The target is a protein from Lactiplantibacillus that contains a barstar (barnase inhibitor) domain, and the sequence here may be just one domain of it. Its site is largely helical, with acidic side chains lying between exposed hydrophobic ones. The binder is an antibody Fv, numbered sequentially along each chain. All structures and binding outcomes are a model's predictions, and none has been measured.

Target sequence: MKKNTISYVDKVELVSLKERLNDLNYFVVTIPGKKICTFRQYLNFMGKKFKMPDYAGFAAYSDWMTDLSWIPNQKIAVIINEYGRFMNKKPKLKSLIMDSFEDDILPFWEKDVVQFMVGGKPRIFEVYIVK

Starting antibody: VH: EVQLVESGGGLVQPGGSLRLSCAASGFTSSNDYIHWVRQSPGKGLEWVARIDLNNGKTRYADSVKGRFTISADTSKNTAYLQMNSLRAEDTAIYYCSRTGGRGNGFFAYWGQGTLVTVSS VL: DIQMTQSPILLSASVGDRVTITCRASQDILDQLAWYQQRTNGSPRLLIYSASNLQSGVPSRFSGSRSGTDFTLTISSLQPEDEADYYCQQYFTVVSTFGAGTKVEIK

Structure prediction before any mutation:
């Protein structure tokens, strides 16, 4: 399969998944889902891990996630640990984050980047959900 | 001293085309966007499109997607809005605007606007 | 799209009055809200960003506040030059949306 997707992974598979991603030179960000309770915490965490110039709001986050010019890796993975705990008291905002991956970020790197960014090239971008 | 100047507005028939220009001066960085925002009696203020001056990435409002194309010539500090298949509801004053920095979604700088009238 | 419900539509007040204008967002937008002033025949002018931060060059009688999804623009002592239309803008998402506006008149 050649498309960027959100996939579910069991805890027992997590170690082998991380080893595979490392061996294949993925840029990997692991979200500690039980520690991310608010949207501000999410933006701060992702801004720091993706080395974004700024991350004051969701629009800035969205723009940087579809730029990533300072990250040379052709392959990117986001792993969300403890997904049931991840923003579990903010379900509408949790859905906004996941919809952003499904409808904006993943399709952008799969195909849209060629049309909408000068000199843009597709990247592999995968999201893994772990309970 | 920063300045934005729109031009290219006018009267056009439905189905017609116009090209708007936004000349920017006094900006020293491509680390920003140029936006088009329009204002009409029927819909008030409405964001239309933007272009990232750094990487050329574009975004459009659903109401204009497929009909309008935003572009920029960074060597001339000028952005353009090509408007095709114009409709009566596109009648508005068109402003170009900049946010004053990437990551900011508010419009710190506005031009004087250029009027587009779509009428038979 | 995120709906911005702005009230009142029209506000008539005297010079020196304290004036408040409100916007309510249809969902949580954090502090990602701006306020604009537009005088007759003028372009919009940024007053407040991030809900409460005063833009450079804007008089200190203007202030903004947030309570959940309710946002308020306050003019502490209305001046004649404050007669204008006022708009809020959410910029939480890339598809930005504006309130319908509040006309402030001096009586």
């Amino acid at each position: 399969m050649k498309k960027n997707t959100i996939s579910y992974v069991d805890k027992v598979e997590l170690v082998s998944l991380k080893e595979r991603l490392n061996d294949l030179n993925y840029f990997v960000v692991t979200i500690p889902g039980k520690k991310i309770c608010t949207f501000r915490q999410y933006l701060n965490f992702m801004g720091k891990k993706f080395k974004m110039p700024d991350y004051a709001g969701f629009a800035a986050y969205s723009d940087w996630m579809t730029d990533l010019s300072w990250i040379p890796n052709q392959k990117i993975a986001v792993i969300i640990n403890e997904y049931g705990r991840f923003m579990n008291k903010k379900p509408k905002l949790k859905s906004l984050i996941m919809d952003s991956f499904e409808d904006d970020i993943l399709p952008f790197w799969e195909k849209d980047v060629v049309q909408f960014m000068v000199g843009g090239k597709p990247r592999i971008f995968e999201v893994y959900i772990v309970k | 001293e920063v300045q934005l100047v729109e031009s290219g507005g006018g009267l056009v028939q439905p189905g017609g085309s116009l090209r708007l220009s936004c000349a920017a001066s006094g900006f020293t960085s491509s680390n920003d966007y140029i936006h088009w925002v329009r204002q009409s009696p029927g819909k008030g203020l409405e964001w239309v499109a933007r272009i990232d001056l750094n990487n050329g990435k574009t975004r459009y409002a659903d109401s204009v997607k497929g009909r309008f194309t935003i572009s920029a010539d960074t060597s001339k500090n000028t952005a353009y809005l090509q408007m095709n298949s114009l409709r009566a509801e596109d009648t508005a004053i068109y402003y170009c605007s900049r946010t004053g920095g990437r990551g900011n979604g508010f419009f710190a700088y506005w031009g004087q606007g250029t009027l587009v009238t779509v009428s038979s | 799209d995120i709906q911005m419900t702005q009230s009142p539509i029209l506000l008539s007040a005297s010079v020196g009055d304290r004036v408040t204008i409100t916007c309510r967002a249809s969902q949580d937008i954090l502090d990602q809200l701006a306020w604009y002033q537009q005088r007759t025949n003028g372009s919009p002018r940024l007053l407040i960003y991030s809900a409460s931060n005063l833009q450079s060059g804007v008089p200190s009688r203007f202030s903004g506040s947030r309570s959940g999804t309710d946002f308020t623009l306050t003019i502490s002592s209305l001046q004649p030059e404050d007669e204008a239309d006022y708009y809020c803008q959410q910029y939480f998402t890339v598809v930005s949306t504006f309130g319908a506006g509040t006309k402030v008149e001096i009586k």

At the outset, heavy-chain Y33, R50 and K57 meet the target's D63, while heavy-chain R102 reaches its W64 and D67. CDR-H2 also runs alongside target residues F116 to V118. The light chain covers the target's F39, F58, A59, L93 and L96. Each candidate is made from the best design so far, called the template, and is compared with it.

Light-chain D31P, in CDR-L1, is predicted to bind worse. The aspartate only grazes the target's R40, and the proline makes no lasting contact. So marginal an interaction explains little, although removing a negative charge near an arginine, or constraining the loop with proline, could carry a cost. The template keeps its aspartate.

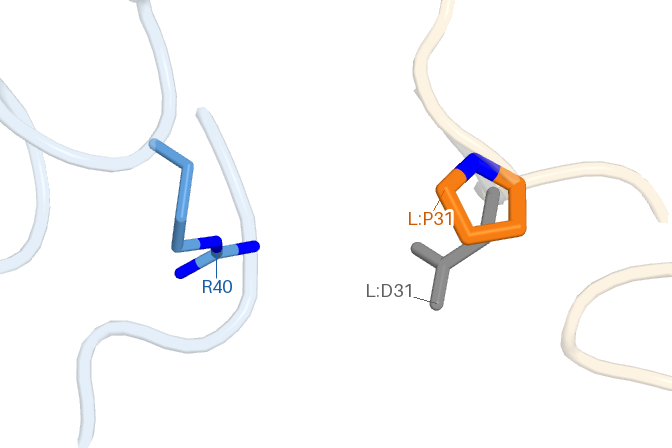
Light-chain D31P near target R40, with the old side chain in gray, the new one in orange and target residues in blue. The close-ups each come from a single predicted structure, whose polar contacts are dashed; the text goes by what most predictions agree on, which may be fewer bonds.

With light-chain T93S, predicted affinity is essentially unchanged. This CDR-L3 threonine rests against the target's F58, whereas serine, shorter by a methyl group, only brushes the target's A59. The packing it gives up seems to be worth little, but there is no gain either, and threonine stays.

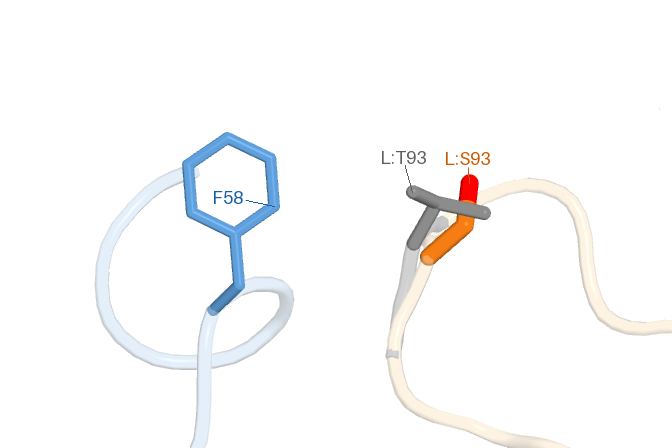
Light-chain T93S beside target F58.

Heavy-chain Y33N+N55M+K57H+R102I is expected to reduce affinity greatly. In the template, heavy-chain Y33 and K57 hydrogen-bond to the target's D63, heavy-chain N55 lies along its M117 and V118, and heavy-chain R102 forms a salt bridge with its D67. The candidate cannot be placed reliably on the target. Removing positive charge and polar partners from an acidic surface is a plausible cause, though no single substitution can be blamed.

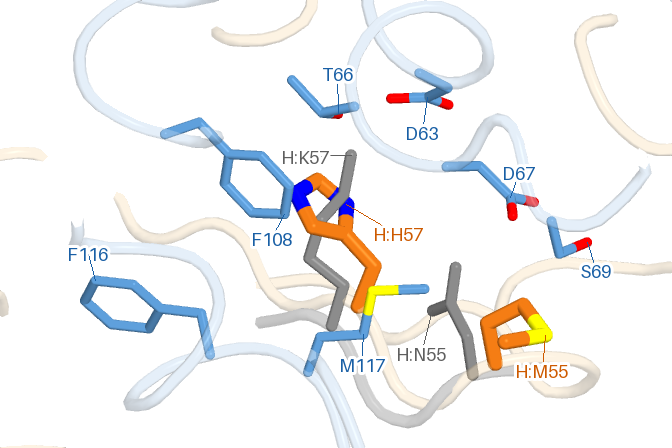
Heavy-chain K57H and N55M, with target D63, T66, D67, F116 and M117 among the residues shown.

The modelled interaction gets weaker with light-chain F92L. The CDR-L3 phenylalanine lies against the target's F39, F58 and L96, and its backbone hydrogen-bonds to that of the target's A59. Leucine still reaches the phenylalanines but loses the rest, and light-chain V94 also leaves the target's A59. Contacts gained elsewhere, including a salt bridge from light-chain D28 to target K90, do not compensate. A broad aromatic ring probably fills this patch better, and it is retained.

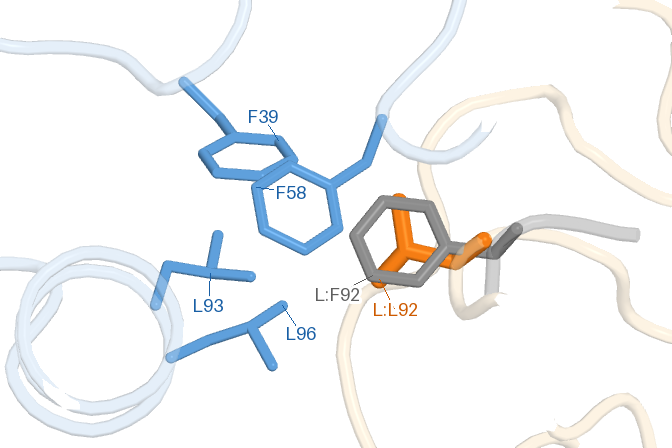
Light-chain F92L among target F39, F58, L93 and L96.

Heavy-chain T58S is predicted to bind better and becomes the template. Both residues make the same backbone hydrogen bond from CDR-H2 to the target's F116, so the visible differences lie elsewhere. Heavy-chain K57 and R102 gain salt bridges to the target's D63, while the lysine leaves the target's F108. Dropping the methyl group may let the loops settle differently against the acidic helix.

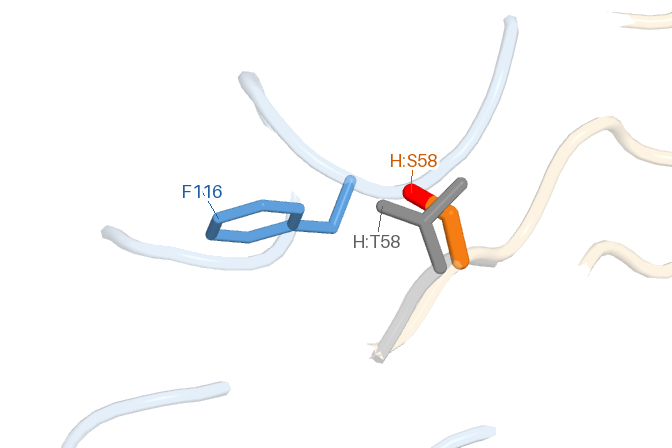
Heavy-chain T58S next to target F116.

Next door, heavy-chain K57N is expected to enhance affinity. The lysine has a salt bridge to the target's D63 and several interactions with its T66, of which asparagine keeps only a hydrogen bond to the T66 backbone. However, heavy-chain R59 now engages the target's D63 and the backbone of its S62, and heavy-chain N55 hydrogen-bonds to its D67. The shorter side chain may make room for these neighbours, outweighing the bonds that heavy-chain Y33 and R102 lose to target D63. The template now carries both heavy-chain N57 and S58.

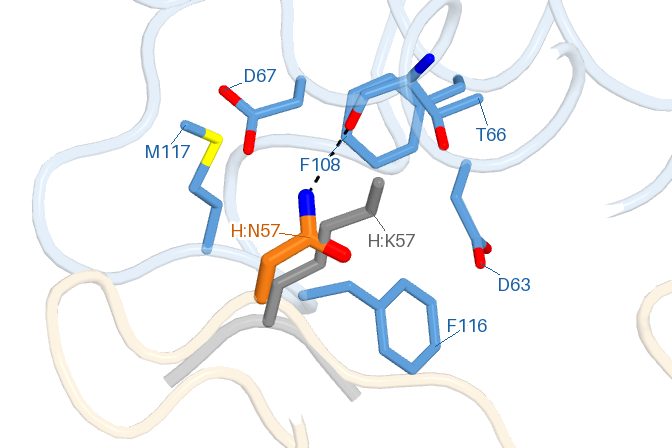
Heavy-chain K57N, with target D63, T66, D67, F108, F116 and M117.

Heavy-chain L53A leaves the modelled interaction much as it was. Although this position belongs to CDR-H2, neither leucine nor alanine keeps in touch with the target, which is consistent with the lack of effect. The substitution is not carried forward.

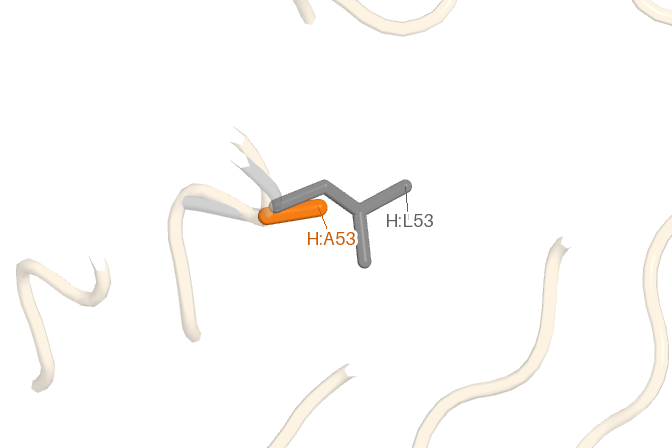
Heavy-chain L53A, with no target residue near enough to be drawn.

Predicted affinity is far lower for heavy-chain S58F+N104R combined with light-chain F92V+V94N, and the model finds no dependable arrangement of the complex. Heavy-chain N104 has no regular contact to lose, but the other substitutions add bulk beside the target's F116, remove the ring from its F39, F58 and L96, and put a polar group where valine meets its A59. The earlier result with light-chain F92L makes the lost ring a suspect, without isolating it.

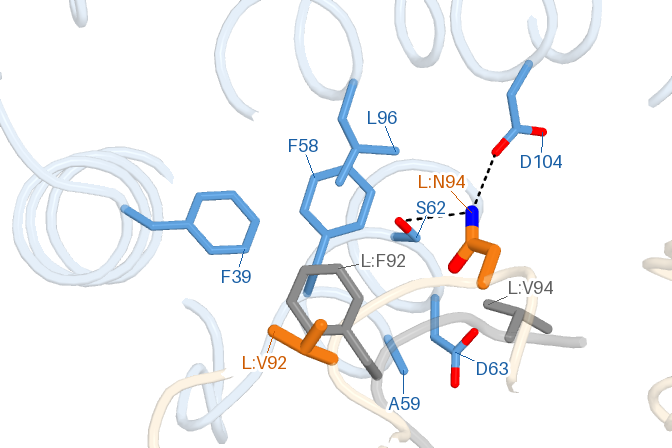
Light-chain F92V and V94N, with target F39, F58, A59 and L96 among the residues shown.

Heavy-chain R50Y+D52N+G56R with light-chain L30S is predicted to bind much worse, again with no trustworthy placement. Neutralizing heavy-chain D52 could relieve repulsion from the target's D67. Yet the candidate also gives up the salt bridge from heavy-chain R50 to target D63, puts a long side chain where glycine skirts target F116 to V118, and shortens a leucine at the edge of target F39. Any benefit from the neutralized charge is hidden in the combination.

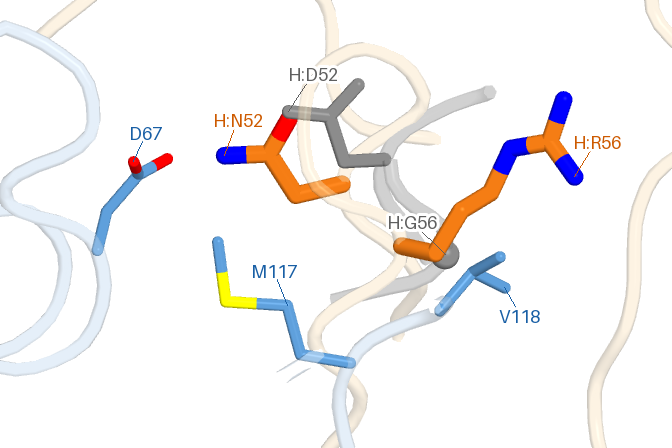
Heavy-chain G56R and D52N laid onto the template's pose, near target D67, M117 and V118.

Heavy-chain S58L makes the modelled interaction much weaker. Leucine presses against the target's F116, but the backbone hydrogen bond to that residue disappears. So do the hydrogen bonds from heavy-chain N55 to target D67 and from heavy-chain R59 to target S62. The added bulk appears to disturb CDR-H2, at a cost that the new hydrophobic contact does not repay, so serine remains.

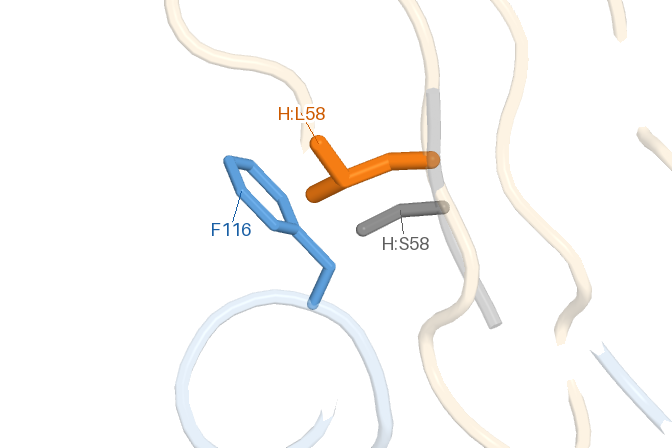
Heavy-chain S58L beside target F116.

A large drop in affinity is expected from heavy-chain Y33W+N55S+G103N together with light-chain T93I. The tryptophan still lies against the target's D63 and the isoleucine against its F58, while heavy-chain position 103 stays peripheral. The clearest loss is at heavy-chain position 55, where serine lacks asparagine's hydrogen bonds to the target's D67 and V118. This may contribute, but it is not tested alone.

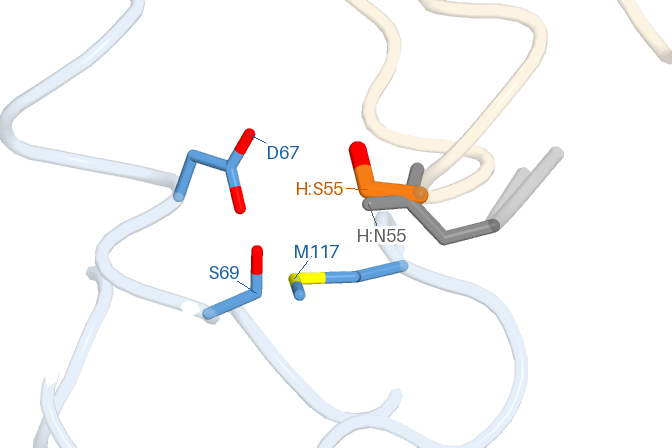
Heavy-chain N55S near target D67, S69 and M117.

Heavy-chain S58T, which restores the starting residue, gives far lower predicted affinity. The backbone hydrogen bond to the target's F116 survives, and heavy-chain Y33 even regains its hydrogen bond to the target's D63. The contacts therefore do not explain the drop, although its direction agrees with the earlier comparison of serine and threonine. The template is unchanged.

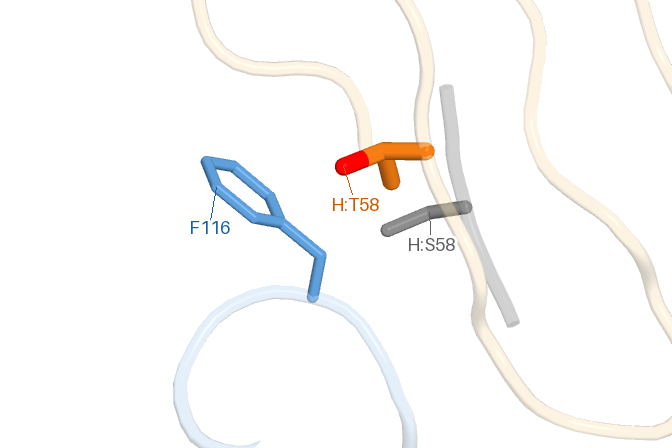
Heavy-chain S58T beside target F116.

The candidate with heavy-chain R102V is predicted to bind far worse. In CDR-H3, the arginine both lies against the target's W64 and forms a salt bridge with its D67. Valine preserves the contact with tryptophan but offers the carboxylate nothing. This single substitution suggests that arginine's charge and reach matter here, beyond what nonpolar contact supplies.

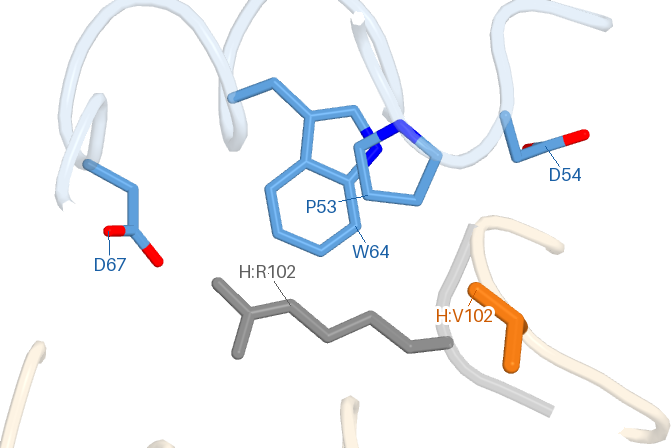
Heavy-chain R102V among target P53, D54, W64 and D67.

Heavy-chain S58I is expected to reduce affinity sharply. Isoleucine keeps the backbone hydrogen bond to the target's F116 and adds side-chain contact with it, so the contacts alone give no reason for the result. As with leucine, a larger hydrophobic residue may fit this template poorly despite having an aromatic neighbour.

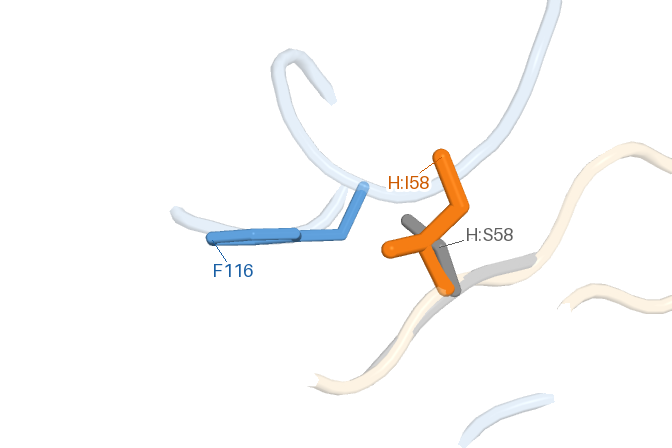
Heavy-chain S58I against target F116.

For heavy-chain R50Y+R102L with light-chain L30Q+Y91M, the modelled interaction is far weaker and the position of the antibody is uncertain. The light-chain residues make only glancing contacts in the template, whereas the heavy-chain arginines pair with the target's D63 and D67. Losing those salt bridges is the likelier explanation and agrees with heavy-chain R102V, though the effects cannot be separated.

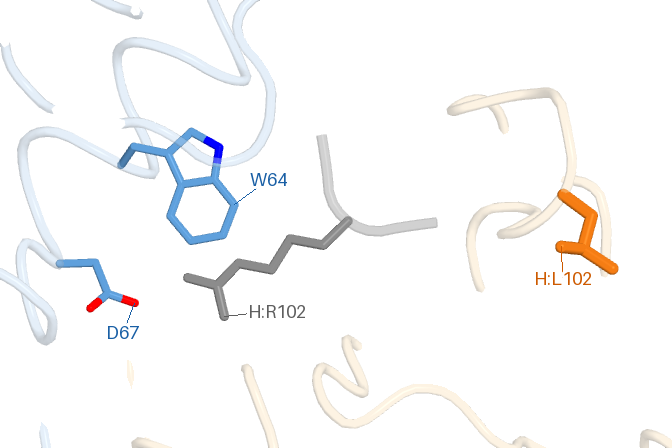
Heavy-chain R102L laid onto the template's pose, beside target W64 and D67.

Heavy-chain S58T+G103D+N104G+G105R is predicted to bind better and replaces the template. The new heavy-chain R105, where glycine made no steady contact, forms salt bridges with the target's D54 and D63 and lies across its A59 and A60. Heavy-chain D103 and G104 only skim the target's A56, and heavy-chain T58 adds a further hydrogen bond to the backbone of target F116. Since S58T alone is strongly unfavorable in the model, the CDR-H3 substitutions appear to offset its cost or change its setting. The arginine is the most plausible contributor, but it is not isolated.

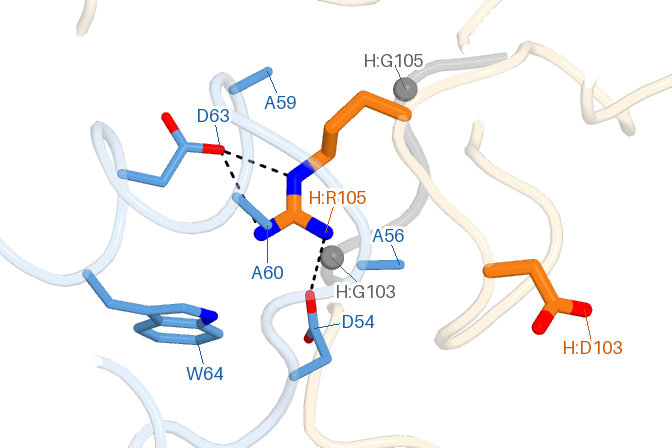
Heavy-chain G105R and G103D, with target D54, A56, A59, A60, D63 and W64.

This candidate is the best overall, with a confidently modelled interface and much higher predicted affinity than the starting antibody. It differs from the start by heavy-chain K57N+G103D+N104G+G105R, position 58 having returned to threonine.

Final antibody: VH: EVQLVESGGGLVQPGGSLRLSCAASGFTSSNDYIHWVRQSPGKGLEWVARIDLNNGNTRYADSVKGRFTISADTSKNTAYLQMNSLRAEDTAIYYCSRTGGRDGRFFAYWGQGTLVTVSS VL: DIQMTQSPILLSASVGDRVTITCRASQDILDQLAWYQQRTNGSPRLLIYSASNLQSGVPSRFSGSRSGTDFTLTISSLQPEDEADYYCQQYFTVVSTFGAGTKVEIK

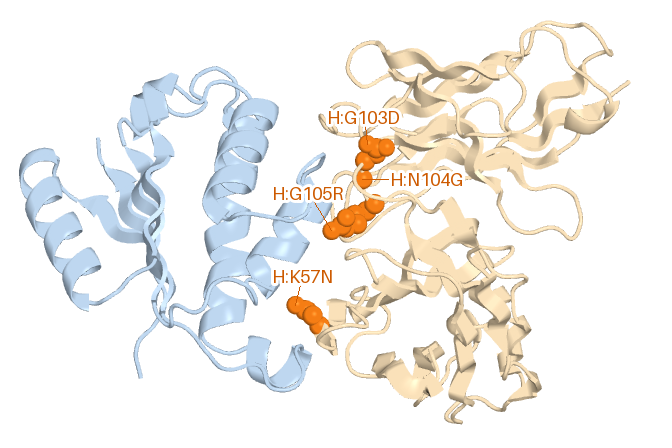
The whole final complex, with the target in pale blue, the antibody in pale orange and side chains that differ from the start as orange spheres.

The predictions favor a binder that meets this target's acidic residues with long, positively charged side chains. Heavy-chain R50, R59 and R105 converge on the target's D63, with the latter two also reaching its D104 and D54, respectively. Arginine is preferred to valine at heavy-chain position 102 as well, although in the final model it lies against target D54 instead of pairing with D67. Charge is not needed everywhere: compact asparagines at heavy-chain positions 55 and 57 hydrogen-bond to the target's D67 and the backbone of its T66.

Heavy-chain position 58 does best when small and hydroxyl-bearing, with its backbone bonded to the target's F116, and the choice between serine and threonine appears to depend on the surrounding sequence. The hydrophobic patch of target F39, F58 and L96 favors an aromatic ring at light-chain position 92, with light-chain V94 covering the adjacent target A59. The predictions argue against bulky hydrophobic residues at heavy-chain position 58, proline at light-chain position 31, a smaller residue in place of light-chain F92, and combinations that strip away the arginines facing the acidic surface.